# Nanobody substitutions against a UPF0236 family transposase-like protein

The target is a UPF0236 family transposase-like protein from Eubacteriales, possibly a single domain of it. The binder is a 119-residue nanobody (VHH).

Target sequence: MMKTMIAENGVTFKELEKNIFAWICQIGQNFTKEFLERYDQMLMKQRDKSYYRHKGLRQTTIKTVYGEVTYLRAVYEATNEDGTKRFVYLLDEMLELDNVGLISTNMAELLVSGITEMSYRECAAKVSQMTGQTI

Starting nanobody: QVQLVESGGGLVQAGGSLRLSCAASGSYFSYLWSGWYRQAPGKQRELVATIYLRNRTHYADSVKGRFTISRDNAKNTVYLQMNSLKPEDTAVYYCRHVVPSFLEPLEYWGQGTQVTVSS

Numbering runs sequentially along each chain, without an antibody scheme. The site is largely helical. One target stretch presents F35, R38, Y39, M42, L43 and Q46, followed by a loop bearing R47, D48, Y51 and Y52. Another mixes the nonpolar L90, M94 and L95 with the acidic E93, E96 and D98, while R86 sits on a strand.

All structures and binding outcomes here are predictions from a modeled interface, not measurements. Each mutant is made from and compared with the template, the best design so far.

## 1. P100V

P100V in CDR3 leaves predicted affinity essentially unchanged. The proline only grazes target Y39, whereas the valine packs against target M94. This small hydrophobic contact appears insufficient on its own, and the starting design remains the template.

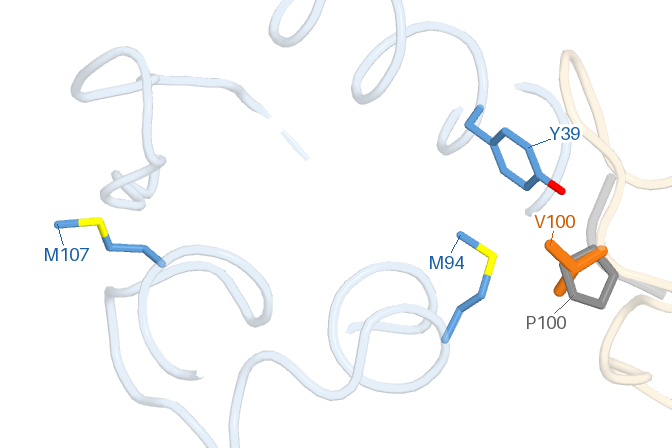
P100V beside target Y39, M94 and M107, with the old side chain gray, the new one orange and target residues blue. Each close-up shows one of several predicted models, with close polar atoms joined by dashes; only those that persist from model to model count as bonds in the text.

## 2. W33Y, E104Q

W33Y in CDR1 together with E104Q in CDR3 is disfavored by the calculation. In the template, W33 lies against target L43, Q46, R47 and L90, and E104 rests on target M42. The mutant cannot be placed reliably, so its contacts are unknown. Tyrosine may cover less of the patch than tryptophan's double ring, but the two substitutions cannot be separated. Neither is kept.

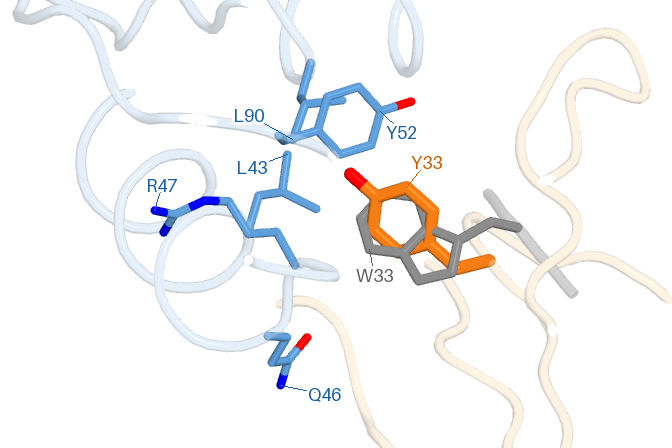
W33Y with target L43, Q46, R47, Y52 and L90.

## 3. Y31I, Y52E, R56D

Predicted affinity falls sharply with Y31I in CDR1 plus Y52E and R56D in CDR2. Binder Y31 only brushes target L97, but binder Y52 hydrogen-bonds to target D48 and packs on target Y51 and Y52. Binder R56 forms a salt bridge with target E93, despite lying near the positive target R86.

No dependable pose emerges. Placing new carboxylates near target D48 and E93 could plausibly cause repulsion. The template stands.

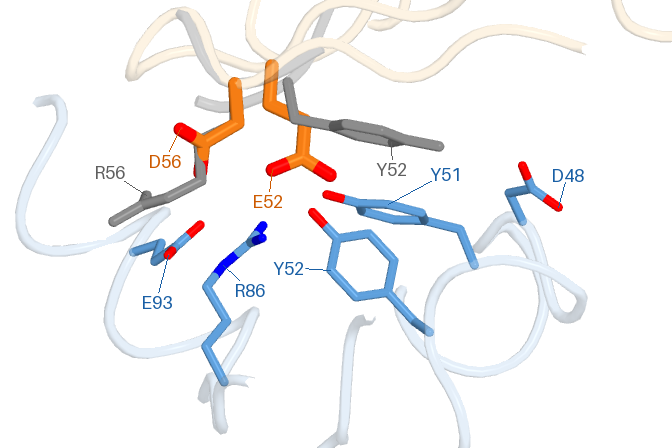
Y52E and R56D laid onto the earlier pose, with target D48, Y51, Y52, R86 and E93.

## 4. L32R, R96S

The pairing of L32R in CDR1 and R96S in CDR3 is about level with the template by the score. Like the leucine, R32 packs on target M94, and it adds a hydrogen bond to that residue's backbone and a salt bridge with target E96. Serine at binder position 96 gives up the arginine's hydrogen bond to the target Q46 backbone. Gain and loss may cancel, and the pair is set aside.

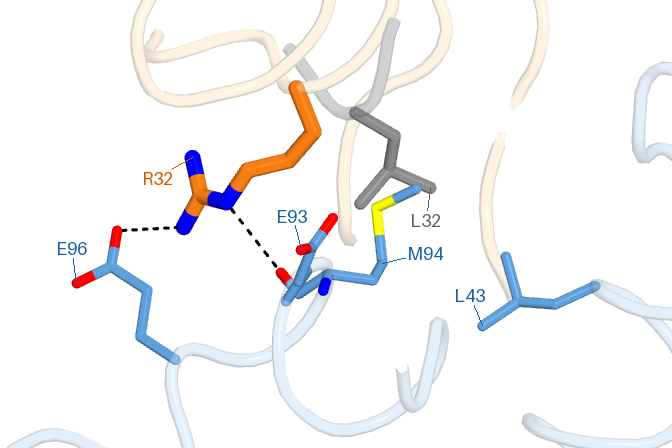
L32R near target L43, E93, M94 and E96.

## 5. S30R, P100V, S101T

Predicted affinity rises with S30R in CDR1 combined with P100V and S101T in CDR3. Binder S30 has no stable contact, whereas the longer, positive R30 reaches target E96 for a salt bridge and hydrogen-bonds to the target M94 backbone. V100 again packs on M94, and T101 keeps the serine's backbone hydrogen bond to target Y39. Elsewhere, binder F102 gains target F35 and binder W33 loses target Q46.

Since P100V alone is neutral, R30 is a plausible contributor, though it is not isolated. This mutant becomes the template.

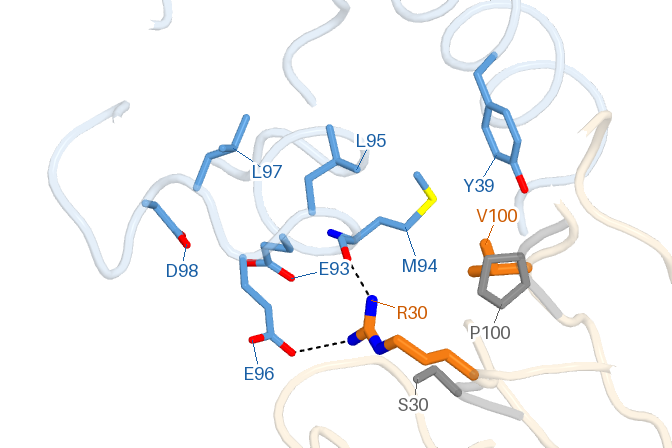
S30R and P100V with target Y39, E93, M94 and E96.

## 6. Y52W, L103F, P105I

Y52W in CDR2, with L103F and P105I in CDR3, is expected to hurt badly. In the template, binder Y52 hydrogen-bonds to target D48, and the L103 backbone bonds to target R38. Binder P105 packs along target Y39, M42, L43 and Q46.

The model finds no convincing arrangement for the mutant. Tryptophan is bulkier and lacks the tyrosine hydroxyl, while removing proline may loosen CDR3; either could contribute. All three substitutions are dropped.

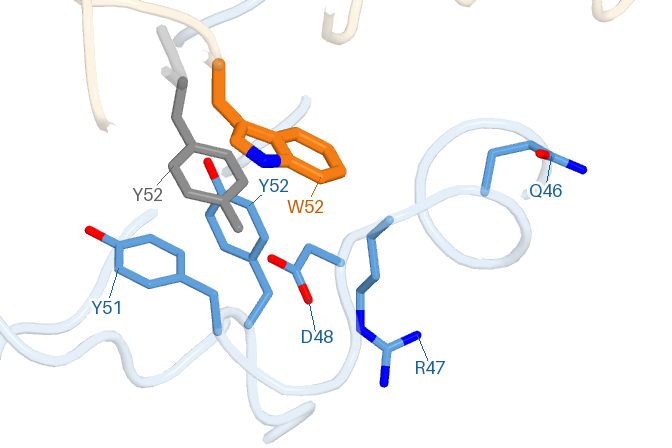
Y52W beside target Q46, R47, D48, Y51 and Y52.

## 7. L53Y

With L53Y in CDR2, predicted affinity holds about steady. The tyrosine retains the leucine's packing on target E93 and reaches target D98 with a hydrogen bond. However, binder R54 loses its packing on E93, and binder R56 loses its salt bridge to it. The larger ring may simply trade one polar contact for another, and it is not adopted.

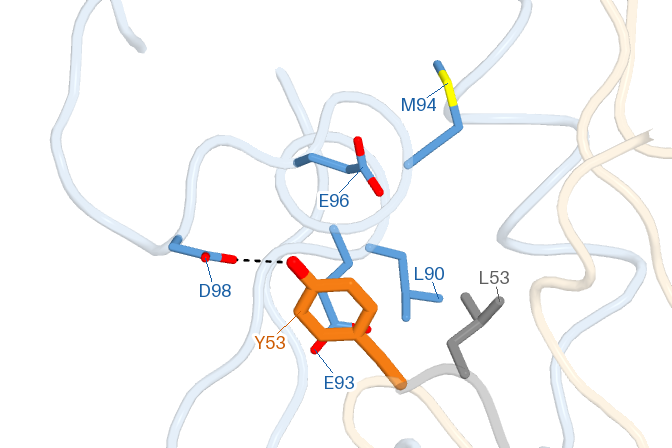
L53Y among target L90, E93, M94, E96 and D98.

## 8. L53I, N55D

The CDR2 mutant carrying L53I and N55D is superior by the score. Binder L53 packs on target E93, while I53 packs on the nonpolar target M94. Neither asparagine nor aspartate at position 55 makes a lasting contact.

The pose shifts: binder L32 gains target Q46, W33 gains target D48, and the V100 backbone bonds to target Y39. Some contacts go, including binder W33 on target L90. The branched isoleucine may seat the loops better, although an indirect effect of D55 is possible. Both enter the template.

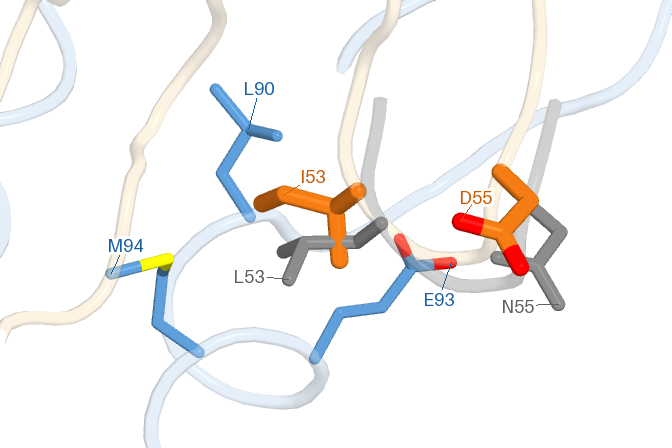
L53I and N55D with target L90, E93 and M94.

## 9. R54Y

Predicted affinity decreases steeply for R54Y in CDR2. In the template, R54 packs on target E93 and forms a salt bridge with target D98. The mutant has no trustworthy pose, but as a single substitution it ties the loss to this position. A neutral ring probably cannot replace a flexible cation on this acidic surface. Arginine stays.

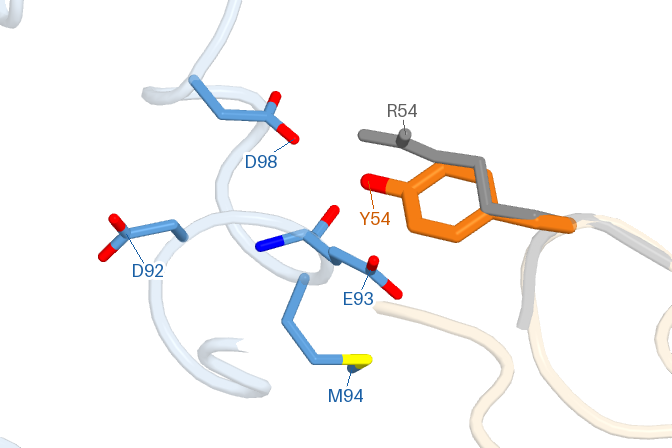
R54Y laid onto the earlier pose, near target D92, E93, M94 and D98.

## 10. R56H

R56H in CDR2 is favored by the calculation. The arginine forms a salt bridge with target E93 but also presses against the like-charged target R86. Histidine, mostly neutral, gives up the bridge, keeps the packing and hydrogen-bonds to R86. Binder Y52 also regains contact with target Y52.

Relieving repulsion without placing an acid near E93, as the earlier R56D would, seems to outweigh the lost bridge. H56 is carried into the template.

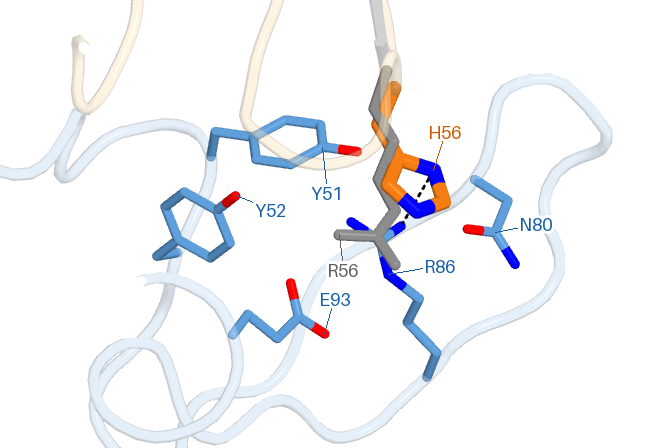
R56H with target Y51, Y52, N80, R86 and E93.

## 11. E107D

E107D in CDR3 makes no appreciable difference to predicted affinity. Neither residue touches the target consistently, so shortening the side chain while keeping its charge probably has little to disturb. The template retains glutamate.

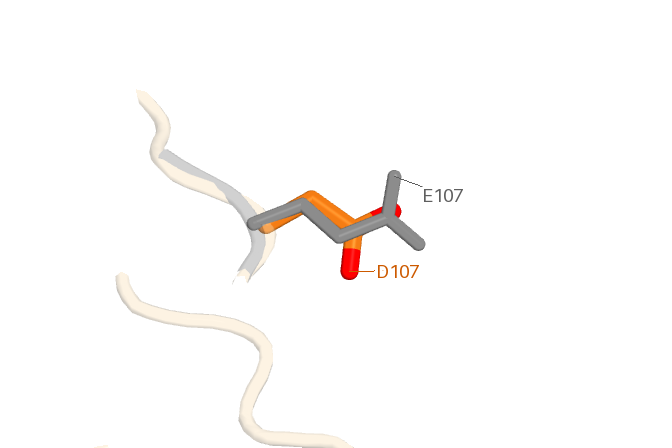
E107D, with no target residue close enough to be drawn.

## 12. L32I, F102I, E104M

Combining L32I in CDR1 with F102I and E104M in CDR3 gives a mutant far inferior by the score. Binder L32 spans target L43, Q46, R47, L90 and M94, but I32 reaches only L43 and R47. Binder F102 packs on target F35, Y39 and L95 and makes a backbone hydrogen bond to target R38; I102 keeps only F35. Position 104 skims target M42 either way.

Thinner packing in two places is a likely cause, with neither isolated. The mutant is discarded.

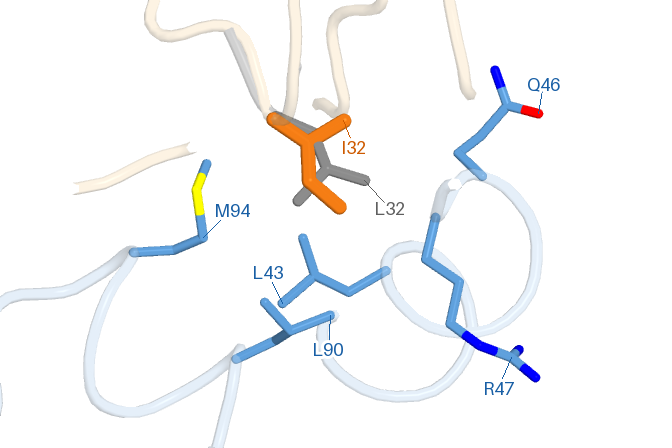
L32I with target L43, Q46, R47, L90 and M94, the old binder laid onto the new pose.

## 13. R30M, Y52L

R30M in CDR1 and Y52L in CDR2 are together strongly disfavored by the calculation. Methionine only grazes target M94, forfeiting the arginine's salt bridge with target E96 and hydrogen bonds to the E93 and M94 backbone. Leucine still packs on target Y51 and Y52 but cannot hydrogen-bond to target D48.

The pose moves, and binder L32 leaves target Q46, R47 and L90. Nonpolar side chains appear to be poor substitutes for these polar anchors, and the template is unchanged.

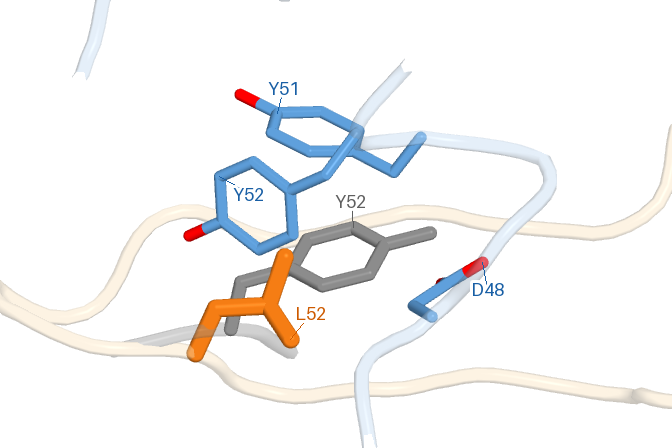
Y52L against target D48, Y51 and Y52.

## 14. I53N, T101M

Predicted affinity falls when I53N in CDR2 accompanies T101M in CDR3. Asparagine hydrogen-bonds to target E93 but abandons the isoleucine's packing on target L90, E93 and M94. M101 loses the threonine's faint contact with target Y39 and M42. Binder L32 also slips off target R47 and L90, and V100 loses its backbone bond to target Y39. One new hydrogen bond apparently does not repay these losses, so neither substitution is retained.

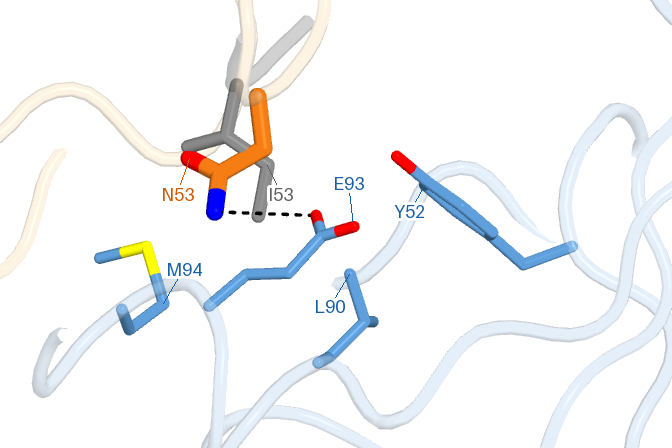
I53N with target Y52, L90, E93 and M94.

## 15. L103T

The calculation is indifferent to L103T in CDR3. Leucine only brushes target M42, and threonine brushes target R38 and M42, consistent with a peripheral position. Binder I53 loses target L90, and F102 loses target Y39 and L95, without an evident penalty. The contacts do not explain that tolerance, which cautions against blaming those same losses in other mutants. L103 remains.

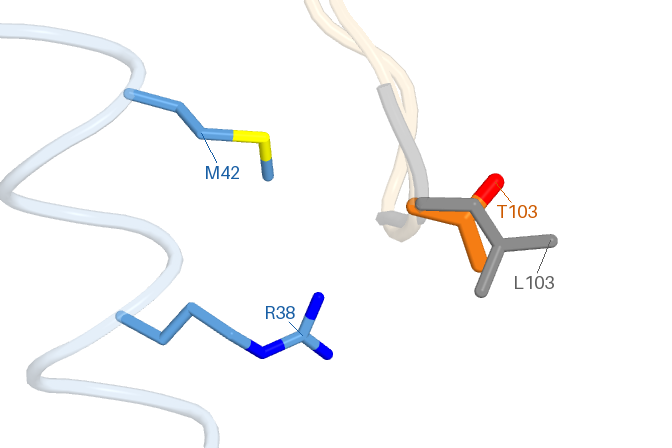
L103T near target R38 and M42.

## 16. R54K, T57L, F102L

R54K and T57L in CDR2, together with F102L in CDR3, are expected to hurt. Lysine keeps the charge and the packing on target E93 but misses the salt bridge with target D98. L57 packs on target E81, which threonine only grazes. L102 holds target F35 alone, losing target Y39, L95 and the backbone bond to R38.

Arginine's longer reach may matter, though the smaller residue at 102 could share the blame. None is carried forward.

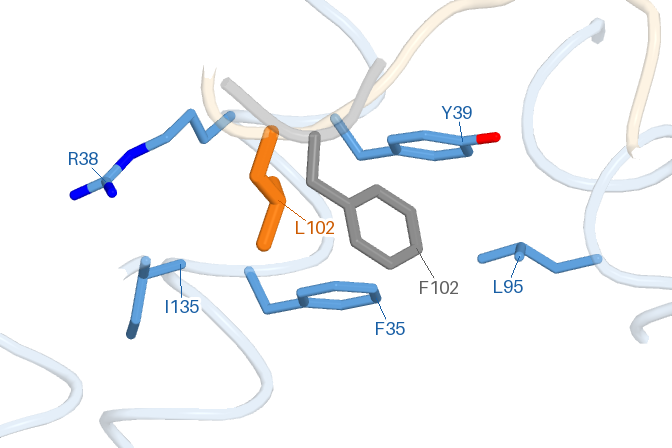
F102L with target F35, R38, Y39 and L95.

## 17. R54Y

R54Y, now made in the template containing H56, again brings a large decrease in predicted affinity. This time a pose is available: tyrosine hardly reaches target E93, and the salt bridge with target D98 is gone. The binder shifts, pulling L32 away from target L43, R47 and L90. This suggests that R54 helps hold CDR1 in place as well as pairing charges. The template keeps it.

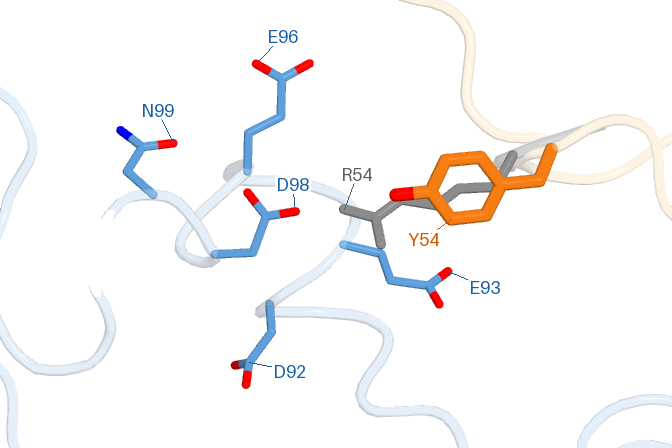
R54Y beside target D92, E93, E96, D98 and N99.

## What the target wants from a binder

The best design is the mutant from step 10, carrying S30R, L53I, N55D, R56H, P100V and S101T. It is far superior to the start by the score, although its predicted interface is only moderately confident.

Final nanobody: QVQLVESGGGLVQAGGSLRLSCAASGSYFRYLWSGWYRQAPGKQRELVATIYIRDHTHYADSVKGRFTISRDNAKNTVYLQMNSLKPEDTAVYYCRHVVVTFLEPLEYWGQGTQVTVSS

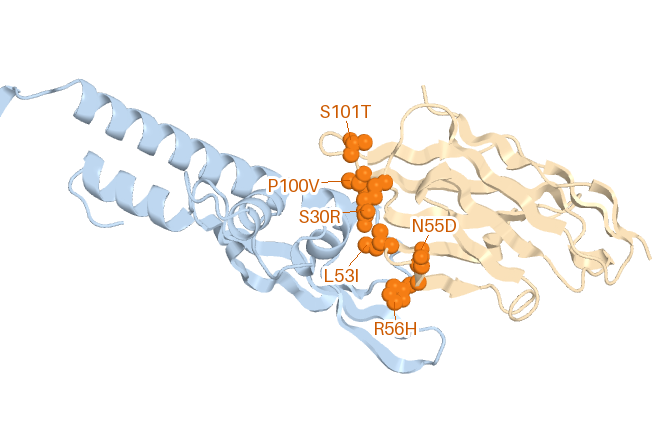
The final complex, with the target pale blue, the binder pale orange and side chains that differ from the start as orange spheres.

The predictions favor arginines facing the acidic patch, with binder R30 at target E96 and binder R54 at target D98. Beside target R86, they prefer a neutral hydrogen-bonding histidine at binder position 56 to another arginine. These preferences at 54 and 56 rest on single substitutions; the others are inferred from combinations and contacts.

Between the charged anchors, the modeled interface relies on well-fitted nonpolar side chains. Binder L32 and I53 cover target L90 and M94, V100 lies along target Y39, M42, L43 and Q46, and F102 meets target F35, Y39 and L95. Binder P105 rests on target Q46. The target's loop suits aromatics that can also hydrogen-bond, with binder W33 against R47 and D48, and binder Y52 bonded to D48 beside the two target tyrosines.

The calculations argue against removing either arginine, replacing binder Y52, putting acids opposite target D48 or E93, or trimming the packing at binder positions 32, 33, 53 and 102. The changes tried alone at the peripheral binder positions 103 and 107 offer no predicted gain.